Engineer: The target is methylated-DNA--protein-cysteine methyltransferase from Bacillales, possibly one domain of it: MPAERSAAEVAWTTFEHGFFEGRPIRLAATETGLCLVTLPGESFDRWQSVLRKRIPGAAFAEDAVRMAPYVRELDEYLAGGRKAFAVPTDYRGTPFQMAVWRELGRIPFGETRSYSELAAALGKEAAVRAVGAANGANPMPIVVPCHRLIGKDGALTGFRGGMRMKEALLRLEGFGDFAARGHERYRF

The starting design is a 67-residue minibinder: DSYREFLKKKIEEMAKELEDLIEKGKLTKEQIEIFKDAIEIYQDGFIDDETIYEILMDILAEVEASQ

This is the structural model for those sequences.
């Protein structure tokens, strides 16, 4: 049997910022681009397991130098100075997941969409709950803006980092008046 | 508790029913994809028991309505 090709390298770094209130997050990227942004309190070991299912032969290596462009853009966004990410992304998921994540990526800074609107844009009106589940499984929150998806009446419903963080992200983007009516339906 | 046990049992029953319906050719390619995606998301811990239950119910209802 011929030897397998070398493992797919996944660079990662720890990112600390006051926005996360002293709880660090992890960023990871393949040669293609960013593939992971954890949220505070999430297990990096668990996310590595998820990523190995989607990136065959993934070998994780800490590399702050290689991760620096991703860190810089996230830092600029959290400081309020960046409205769009220019770093490349590496979407790795099922076709359905990637369709949801790509449509999320089309929601501009300072705008929101409802779960029903997103499902309709995908032609999947009968699968709104499944769209919501795929939104919650987004491996790159913030950069792929799952926080911009809200309930149909403006309620903040569901976000893997918790409702306080979703509200904070939306306030960063210029929203000041929310209907804080959401009950988290999805575990994040 | 007994509610959580009941719900997990219903989830298993519905997943088996959907797997049987797939074998019988009763689901579209898209429905199969949504089903398998939802199960993976649940197994990865991204959605709770109530959410996966409701998603599986949605798929079953859609499949039955198209019979």
């Amino acid at each position: 049997m011929p030897a397998e090709r070398s493992a797919a390298e996944v660079a990662w770094t720890t990112f600390e910022h006051g926005f996360f209130e002293g709880r660090p997050i992890r960023l990871a990227a393949t040669e293609t681009g960013l593939c992971l942004v954890t949220l505070p309190g999430e297990s990096f070991d668990r996310w590595q397991s998820v990523l190995r299912k989607r990136i065959p032969g993934a070998a994780f290596a800490e590399d702050a130098v290689r991760m620096a462009p991703y860190v810089r853009e996230l830092d600029e966004y959290l400081a309020g100075g960046r409205k769009a990410f220019a770093v490349p992304t590496d979407y790795r998921g099922t076709p359905f997941q990637m369709a949801v994540w790509r449509e999320l990526g089309r929601i501009p800074f300072g705008e929101t969409r409802s779960y029903s609107e997103l499902a309709a844009a995908l032609g999947k009106e009968a699968a709104v709950r499944a769209v919501g589940a795929a939104n919650g499984a987004n491996p790159m929150p913030i950069v792929v803006p799952c926080h911009r998806l809200i309930g149909k009446d403006g309620a903040l419903t569901g976000f893997r980092g918790g409702m306080r963080m979703k509200e904070a992200l939306l306030r960063l983007e210029g929203f000041g008046d929310f209907a804080a009516r959401g009950h988290e339906r999805y575990r994040f | 508790d007994s509610y959580r046990e009941f719900l997990k049992k219903k989830i298993e029953e519905m997943a088996k029913e959907l797997e049987d319906l797939i074998e019988k050719g009763k689901l579209t390619k898209e429905q199969i994809e949504i089903f398998k995606d939802a199960i993976e998301i649940y197994q990865d811990g991204f959605i709770d028991d109530e959410t996966i239950y409701e998603i599986l119910m949605d798929i079953l209802a859609e499949v039955e309505a198209s019979q």

Where do they meet?

Analyst: The binder's second helix runs past target Lys124 and the Thr94 to Gln97 stretch toward Lys53 and Arg54. The following loop lies against target Trp47, Ala133, Ala137 and Arg160, and the third helix covers target Arg129. All structures and binding effects here are computed predictions, not experimental measurements. Each variant is compared with the template, the best design so far.

Engineer: Would you expect E40D to destabilise the complex?

Analyst: No, predicted stability stays about the same. Glu40, in the binder's second helix, forms a salt bridge with target Arg54. The shorter aspartate keeps that charge pairing and also reaches target Lys53, but with no clear benefit, so the starting design remains the template.

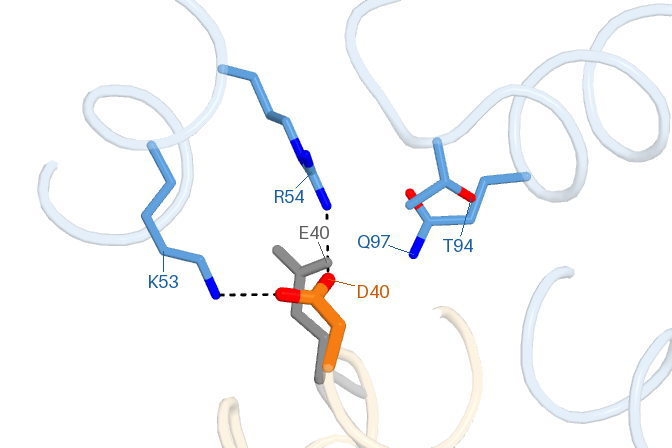
E40D, with the old side chain gray, the new one orange, and target Lys53, Arg54, Thr94 and Gln97 blue. Only one of the repeated predictions is pictured each time, with dashes for its possible hydrogen bonds; only those that persist from model to model count as bonds in the text.

Engineer: Does the Q43W+F46S variant bind more tightly than the template?

Analyst: No; predicted binding is far weaker. In the template, binder Gln43 only grazes target Arg46, while Phe46 in the binder's loop rests against target Trp47, Ala137 and Arg160. The variant cannot be placed reliably. Losing the phenyl ring is a plausible cause, though the added tryptophan may contribute.

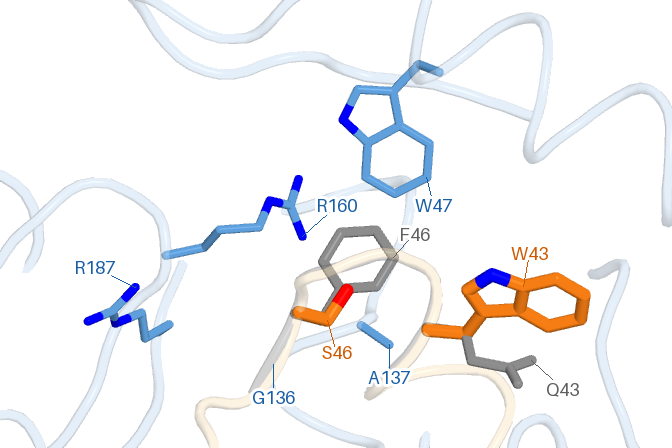
Q43W+F46S laid onto the earlier design's pose, near target Trp47, Ala137 and Arg160.

Engineer: Is binding lost with E33F?

Analyst: Yes, modelled binding declines sharply. Glu33, in the binder's second helix, lies against target Pro95 and Phe96 and hydrogen-bonds to the Phe96 backbone. Phenylalanine puts a bulky, uncharged ring there, which may suit this spot poorly, but no dependable binding arrangement emerges to show how.

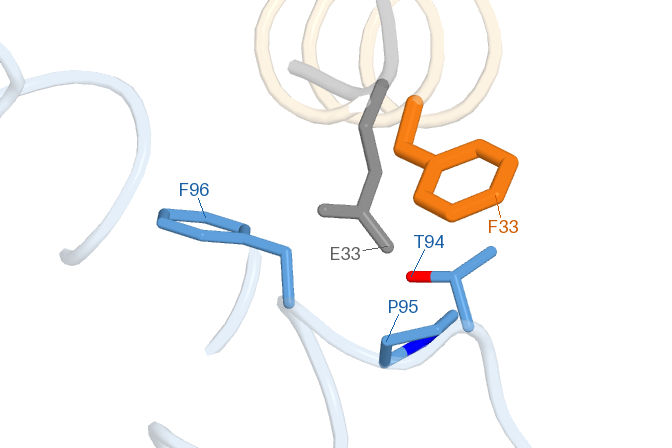
E33F beside target Thr94, Pro95 and Phe96.

Engineer: Is I47Y harmful or helpful to the complex?

Analyst: Very harmful, by prediction. Ile47 in the binder's loop touches target Ala133 and Tyr186. Tyrosine spreads over target Gly132, Ala133, Gly136 and Gly158 and hydrogen-bonds to the Gly132 backbone, while binder Phe46 loses its contact with target Ala137. The larger ring may be making its new contacts at the expense of the loop's fit.

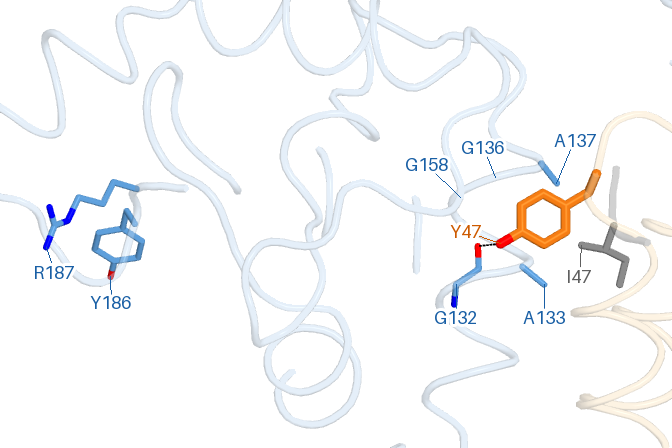
I47Y among target Gly132, Ala133, Gly136, Gly158 and Tyr186.

Engineer: Would you expect E33S to destabilise the complex?

Analyst: Yes, the complex is predicted to be less stable. Serine merely brushes target Thr94 and Phe96, giving up the glutamate's packing and backbone hydrogen bond. Target Pro95 and Phe96 begin a helix, where negative charge is generally favourable, so the missing carboxylate may matter.

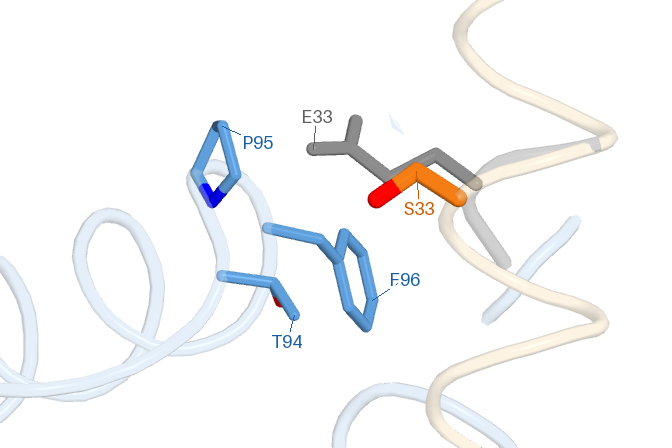
E33S with target Thr94, Pro95 and Phe96.

Engineer: Does D37F+F46Y bind the target more tightly than the template does?

Analyst: No; computed binding is much weaker, and the variant has no trustworthy placement. Asp37, in the binder's second helix, ordinarily hydrogen-bonds to target Thr94 and touches Gln97. A ring could crowd that spot, or the new hydroxyl at binder position 46 could disturb the packing near target Trp47. The effects cannot be separated.

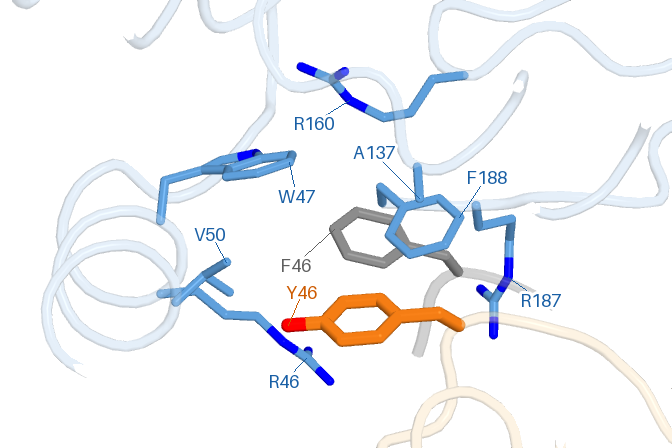
F46Y near target Arg46, Trp47, Ala137 and Arg160.

Engineer: Is binding lost with I47A?

Analyst: Yes, predicted binding declines. Alanine makes no lasting contact where isoleucine reaches target Ala133 and Tyr186, and binder Glu33 also comes away from target Pro95 and Phe96. Taken with the tyrosine result, this suggests that the position needs a hydrophobic side chain of intermediate size.

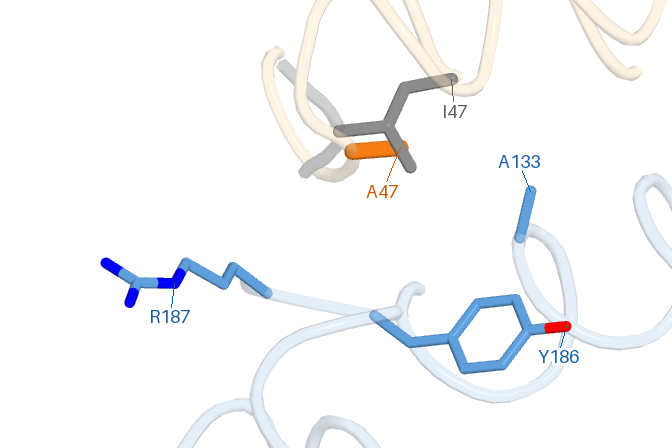
I47A beside target Ala133, Tyr186 and Arg187.

Engineer: Is Q43N+F46W harmful or helpful?

Analyst: Harmful, and the predicted loss is large. Binder Asn43 gives up glutamine's faint touch on target Arg46. Binder Trp46 still meets target Trp47 and Arg160, but trades Ala137 for Arg46. The larger ring may fit less well than phenylalanine, although neither change is tested alone.

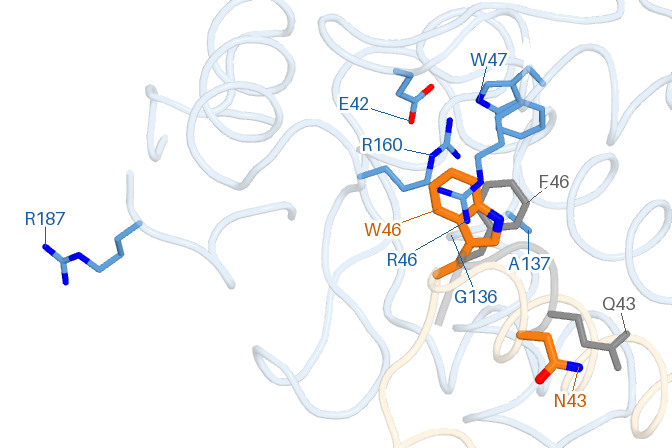
Q43N+F46W with target Arg46, Trp47, Ala137 and Arg160.

Engineer: Would you expect E40I+E54A to destabilise the complex?

Analyst: Yes, the modelled complex is destabilised. Isoleucine at binder position 40 cannot form the salt bridge to target Arg54. In the binder's third helix, Ala54 still touches target Arg129 but lacks glutamate's bridges to Arg129 and Arg185. Lost charge pairing is the likely cost, with each change's share unknown.

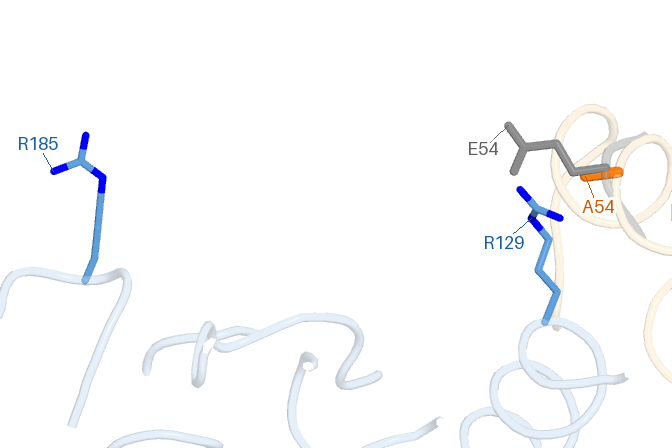
E54A facing target Arg129 and Arg185.

Engineer: Does the E33Y variant bind more tightly?

Analyst: No; binding is expected to be weaker. Tyrosine stays against target Pro95 but loses the packing and hydrogen bond with Phe96. Phenylalanine, serine and tyrosine all remove the negative charge at binder position 33, which points to charge rather than size alone.

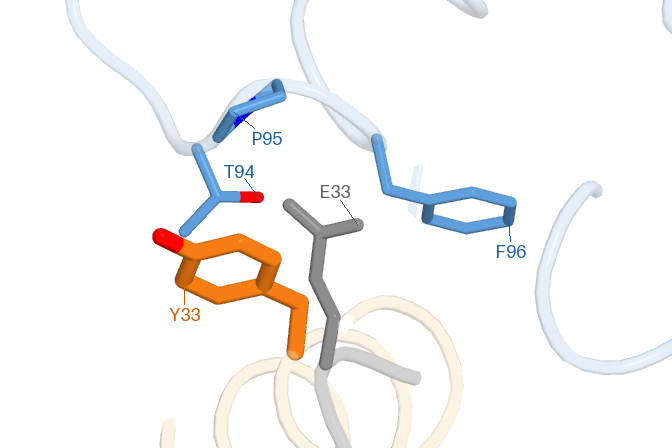
E33Y next to target Thr94, Pro95 and Phe96.

Engineer: Is binding lost with E30D+Q31E?

Analyst: No, predicted binding improves, and this variant becomes the template. Both changes lie in the binder's second helix. Asp30 keeps the salt bridge to target Lys124 and now also packs against it, while position 31 has no persistent target contact before or after.

Elsewhere, binder Asp37 gains contact with target Phe96 and binder Ile41 with target Ala134. Binder Glu33 lets go of target Phe96, so that hydrogen bond appears dispensable. A closer fit at the lysine or the extra negative charge could explain the gain, and neither change can take sole credit.

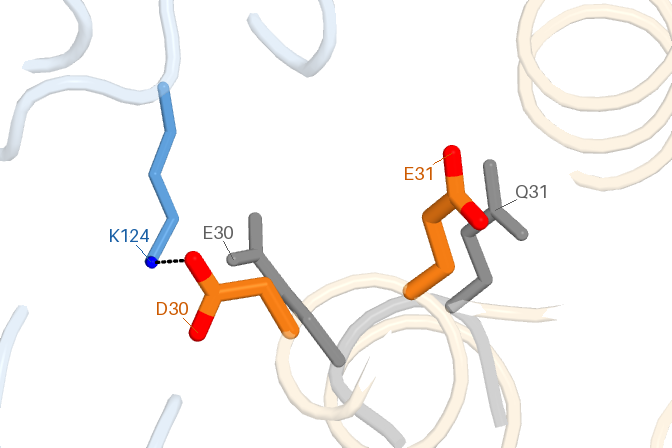
E30D+Q31E with target Lys124.

Engineer: On this template, is E40D harmful or helpful?

Analyst: Helpful in the prediction, and it is carried forward. Binder Asp40 retains the bridge to target Arg54, settles against Thr94 and hydrogen-bonds to Gln97. Binder Ile41 now touches that glutamine too. The same change is neutral in the starting design, so its value seems to depend on how the rest of the helix sits.

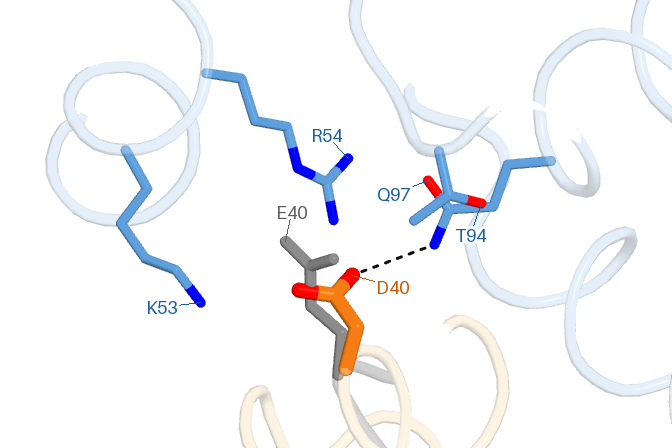
E40D among target Lys53, Arg54, Thr94 and Gln97.

Engineer: Would you expect I41Q+D58Y to destabilise the complex?

Analyst: Yes, the prediction is severe destabilisation, with no reliable docked structure. In the template, binder Ile41 lies against target Gln97, Ala133, Ala134 and Ala137, and Asp58 in the binder's third helix pairs with target Arg129. The variant puts a polar amide at a largely nonpolar patch and removes a paired charge. Either could be responsible.

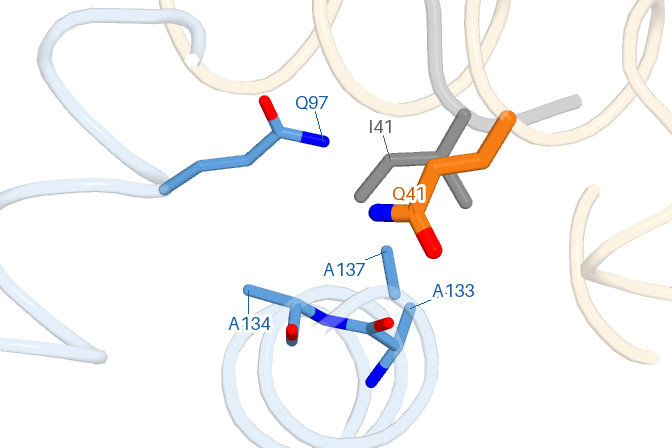
I41Q with target Gln97, Ala133, Ala134 and Ala137.

Engineer: Does the D37S variant bind more tightly than the template?

Analyst: Yes, it is predicted to bind far more tightly, and it becomes the template. Binder Asp37 hydrogen-bonds to target Thr94 and Gln97 and rests against Phe96 and Gln97. Serine drops the Thr94 bond, keeps the packing, and bonds to Gln97 through both backbone and side chain. A small neutral hydroxyl is probably cheaper to bury than a carboxylate, particularly close to binder Asp40.

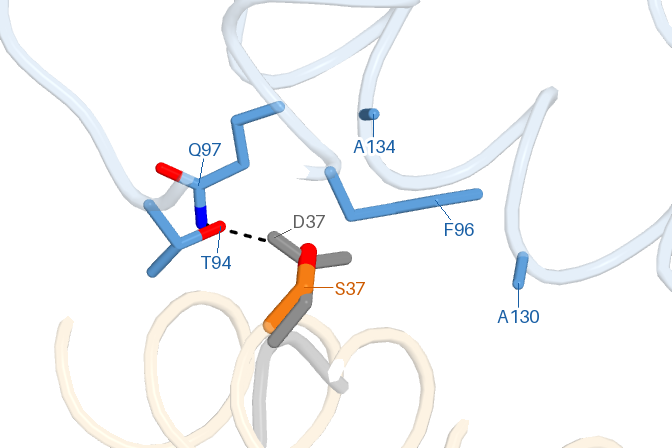
D37S beside target Thr94, Phe96 and Gln97.

Engineer: Is binding lost with I47P+E54P?

Analyst: Yes, computed binding falls steeply, and the binder's position becomes uncertain. The template has binder Ile47 against target Ala133 and binder Glu54 bridged to target Arg129. Proline replaces those side chains, constrains the loop and removes a backbone hydrogen-bond donor from the third helix, so the binder's own shape may suffer too.

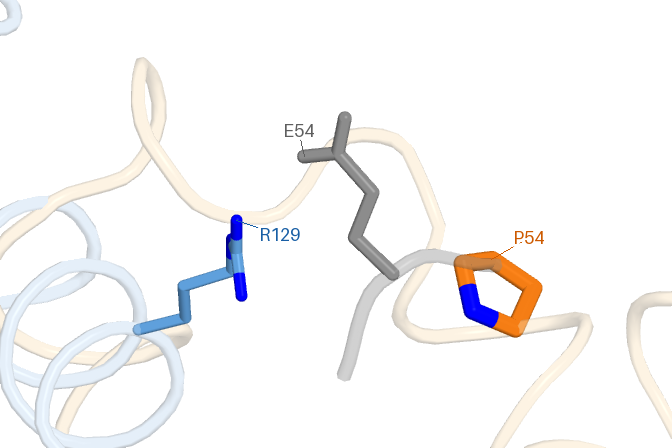
E54P opposite target Arg129.

Engineer: Is E33D harmful or helpful?

Analyst: Neither; it is predicted to be roughly neutral, so the template keeps Glu33. Aspartate touches target Pro95 as glutamate does, and binder Ser37 picks up contact with target Thr94. Tolerance of a shorter acid, where uncharged replacements fare worse on the starting design, supports the inference that charge matters here.

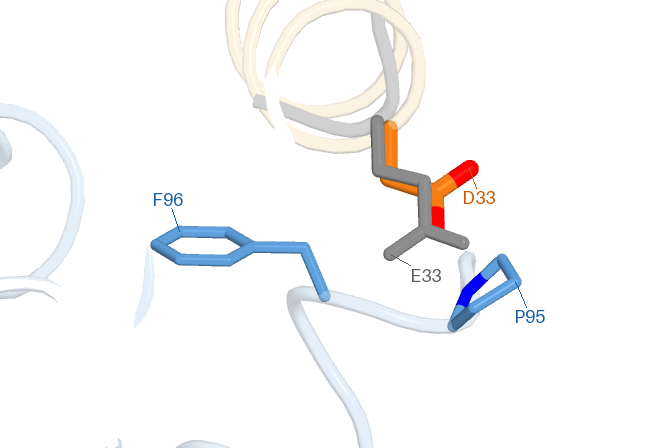
E33D by target Pro95 and Phe96.

Engineer: Would you expect I41L to destabilise the complex?

Analyst: No, modelled stability is essentially unchanged, and the template keeps Ile41. Leucine holds on to target Gln97 and Ala133 but not Ala134 or Ala137, and binder Phe46 loses touch with target Arg160. Those losses carry no clear penalty, perhaps because a similar hydrophobic volume still covers the patch.

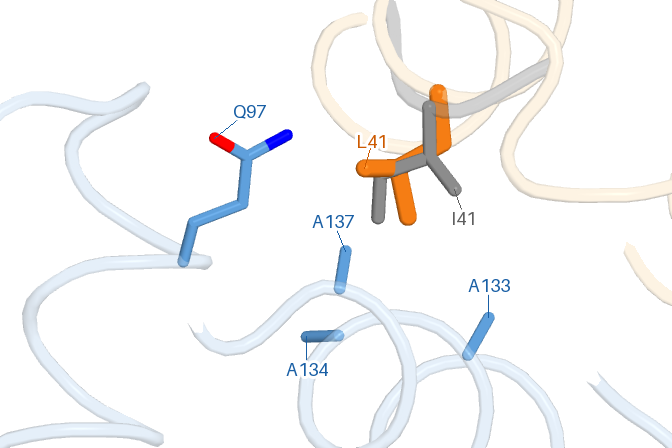
I41L near target Gln97, Ala133, Ala134 and Ala137.

Engineer: Does the I55Y variant bind more tightly?

Analyst: No; predicted binding is far weaker. Ile55, in the binder's third helix, sits against target Arg129 and Ala130. Tyrosine hydrogen-bonds to the Arg129 backbone and shifts from Ala130 to Ala133, while binder Ile47 loses its contact with that same Ala133. The ring seems to compete with the loop for space, and the new bond does not compensate.

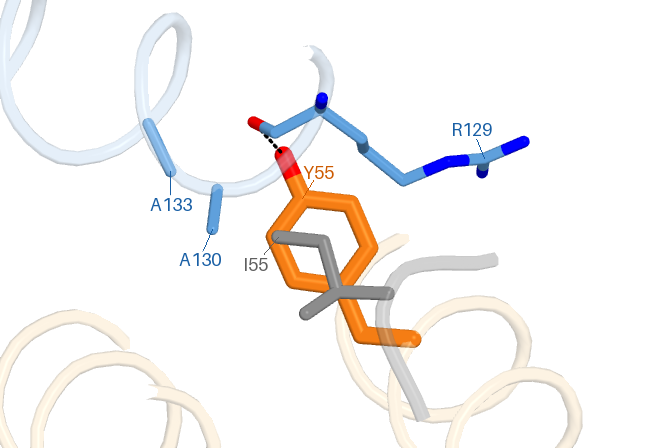
I55Y with target Arg129, Ala130 and Ala133.

Engineer: Which design is best overall?

Analyst: The one carrying E30D+Q31E+D37S+D40 in place of the original Glu40: DSYREFLKKKIEEMAKELEDLIEKGKLTKDEIEIFKSAIDIYQDGFIDDETIYEILMDILAEVEASQ

It is predicted to bind far better than the starting design, and its interface is modelled with confidence.

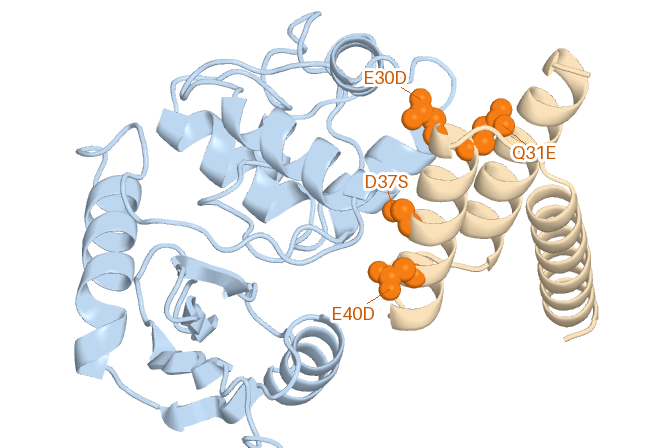
The final complex, with the target pale blue, the binder pale orange and the side chains that differ from the start as orange spheres.

Engineer: What does this target want from a binder?

Analyst: The predictions favour a compact hydrophobic centre surrounded by acidic residues. Binder Ile41, Ile47 and Ile55 cover the target's alanine-rich helix from Ala130 to Ala137. Medium aliphatic side chains appear to suit them, with leucine tolerated at 41. Binder Phe46 lies against target Trp47, Ala137 and Arg160 and looks worth keeping, though its replacements all come with another change.

Near target Gln97, the predictions favour short polar side chains: serine at binder position 37 and, with E30D+Q31E present, aspartate at 40. Binder position 33 does best with either acid. Around the edge, binder Asp30 pairs with target Lys124, binder Asp40 and Asp44 with target Lys53 and Arg54, and binder Glu54 and Asp58 with target Arg129.

On the binder, the predictions argue against removing the charge at 33, shrinking 47 to alanine, or placing tyrosine at 47 or 55, even when it adds a hydrogen bond. Paired changes also suggest caution with prolines at the interface, a ring at 37, a polar residue at 41 and the loss of acids that face the target's arginines.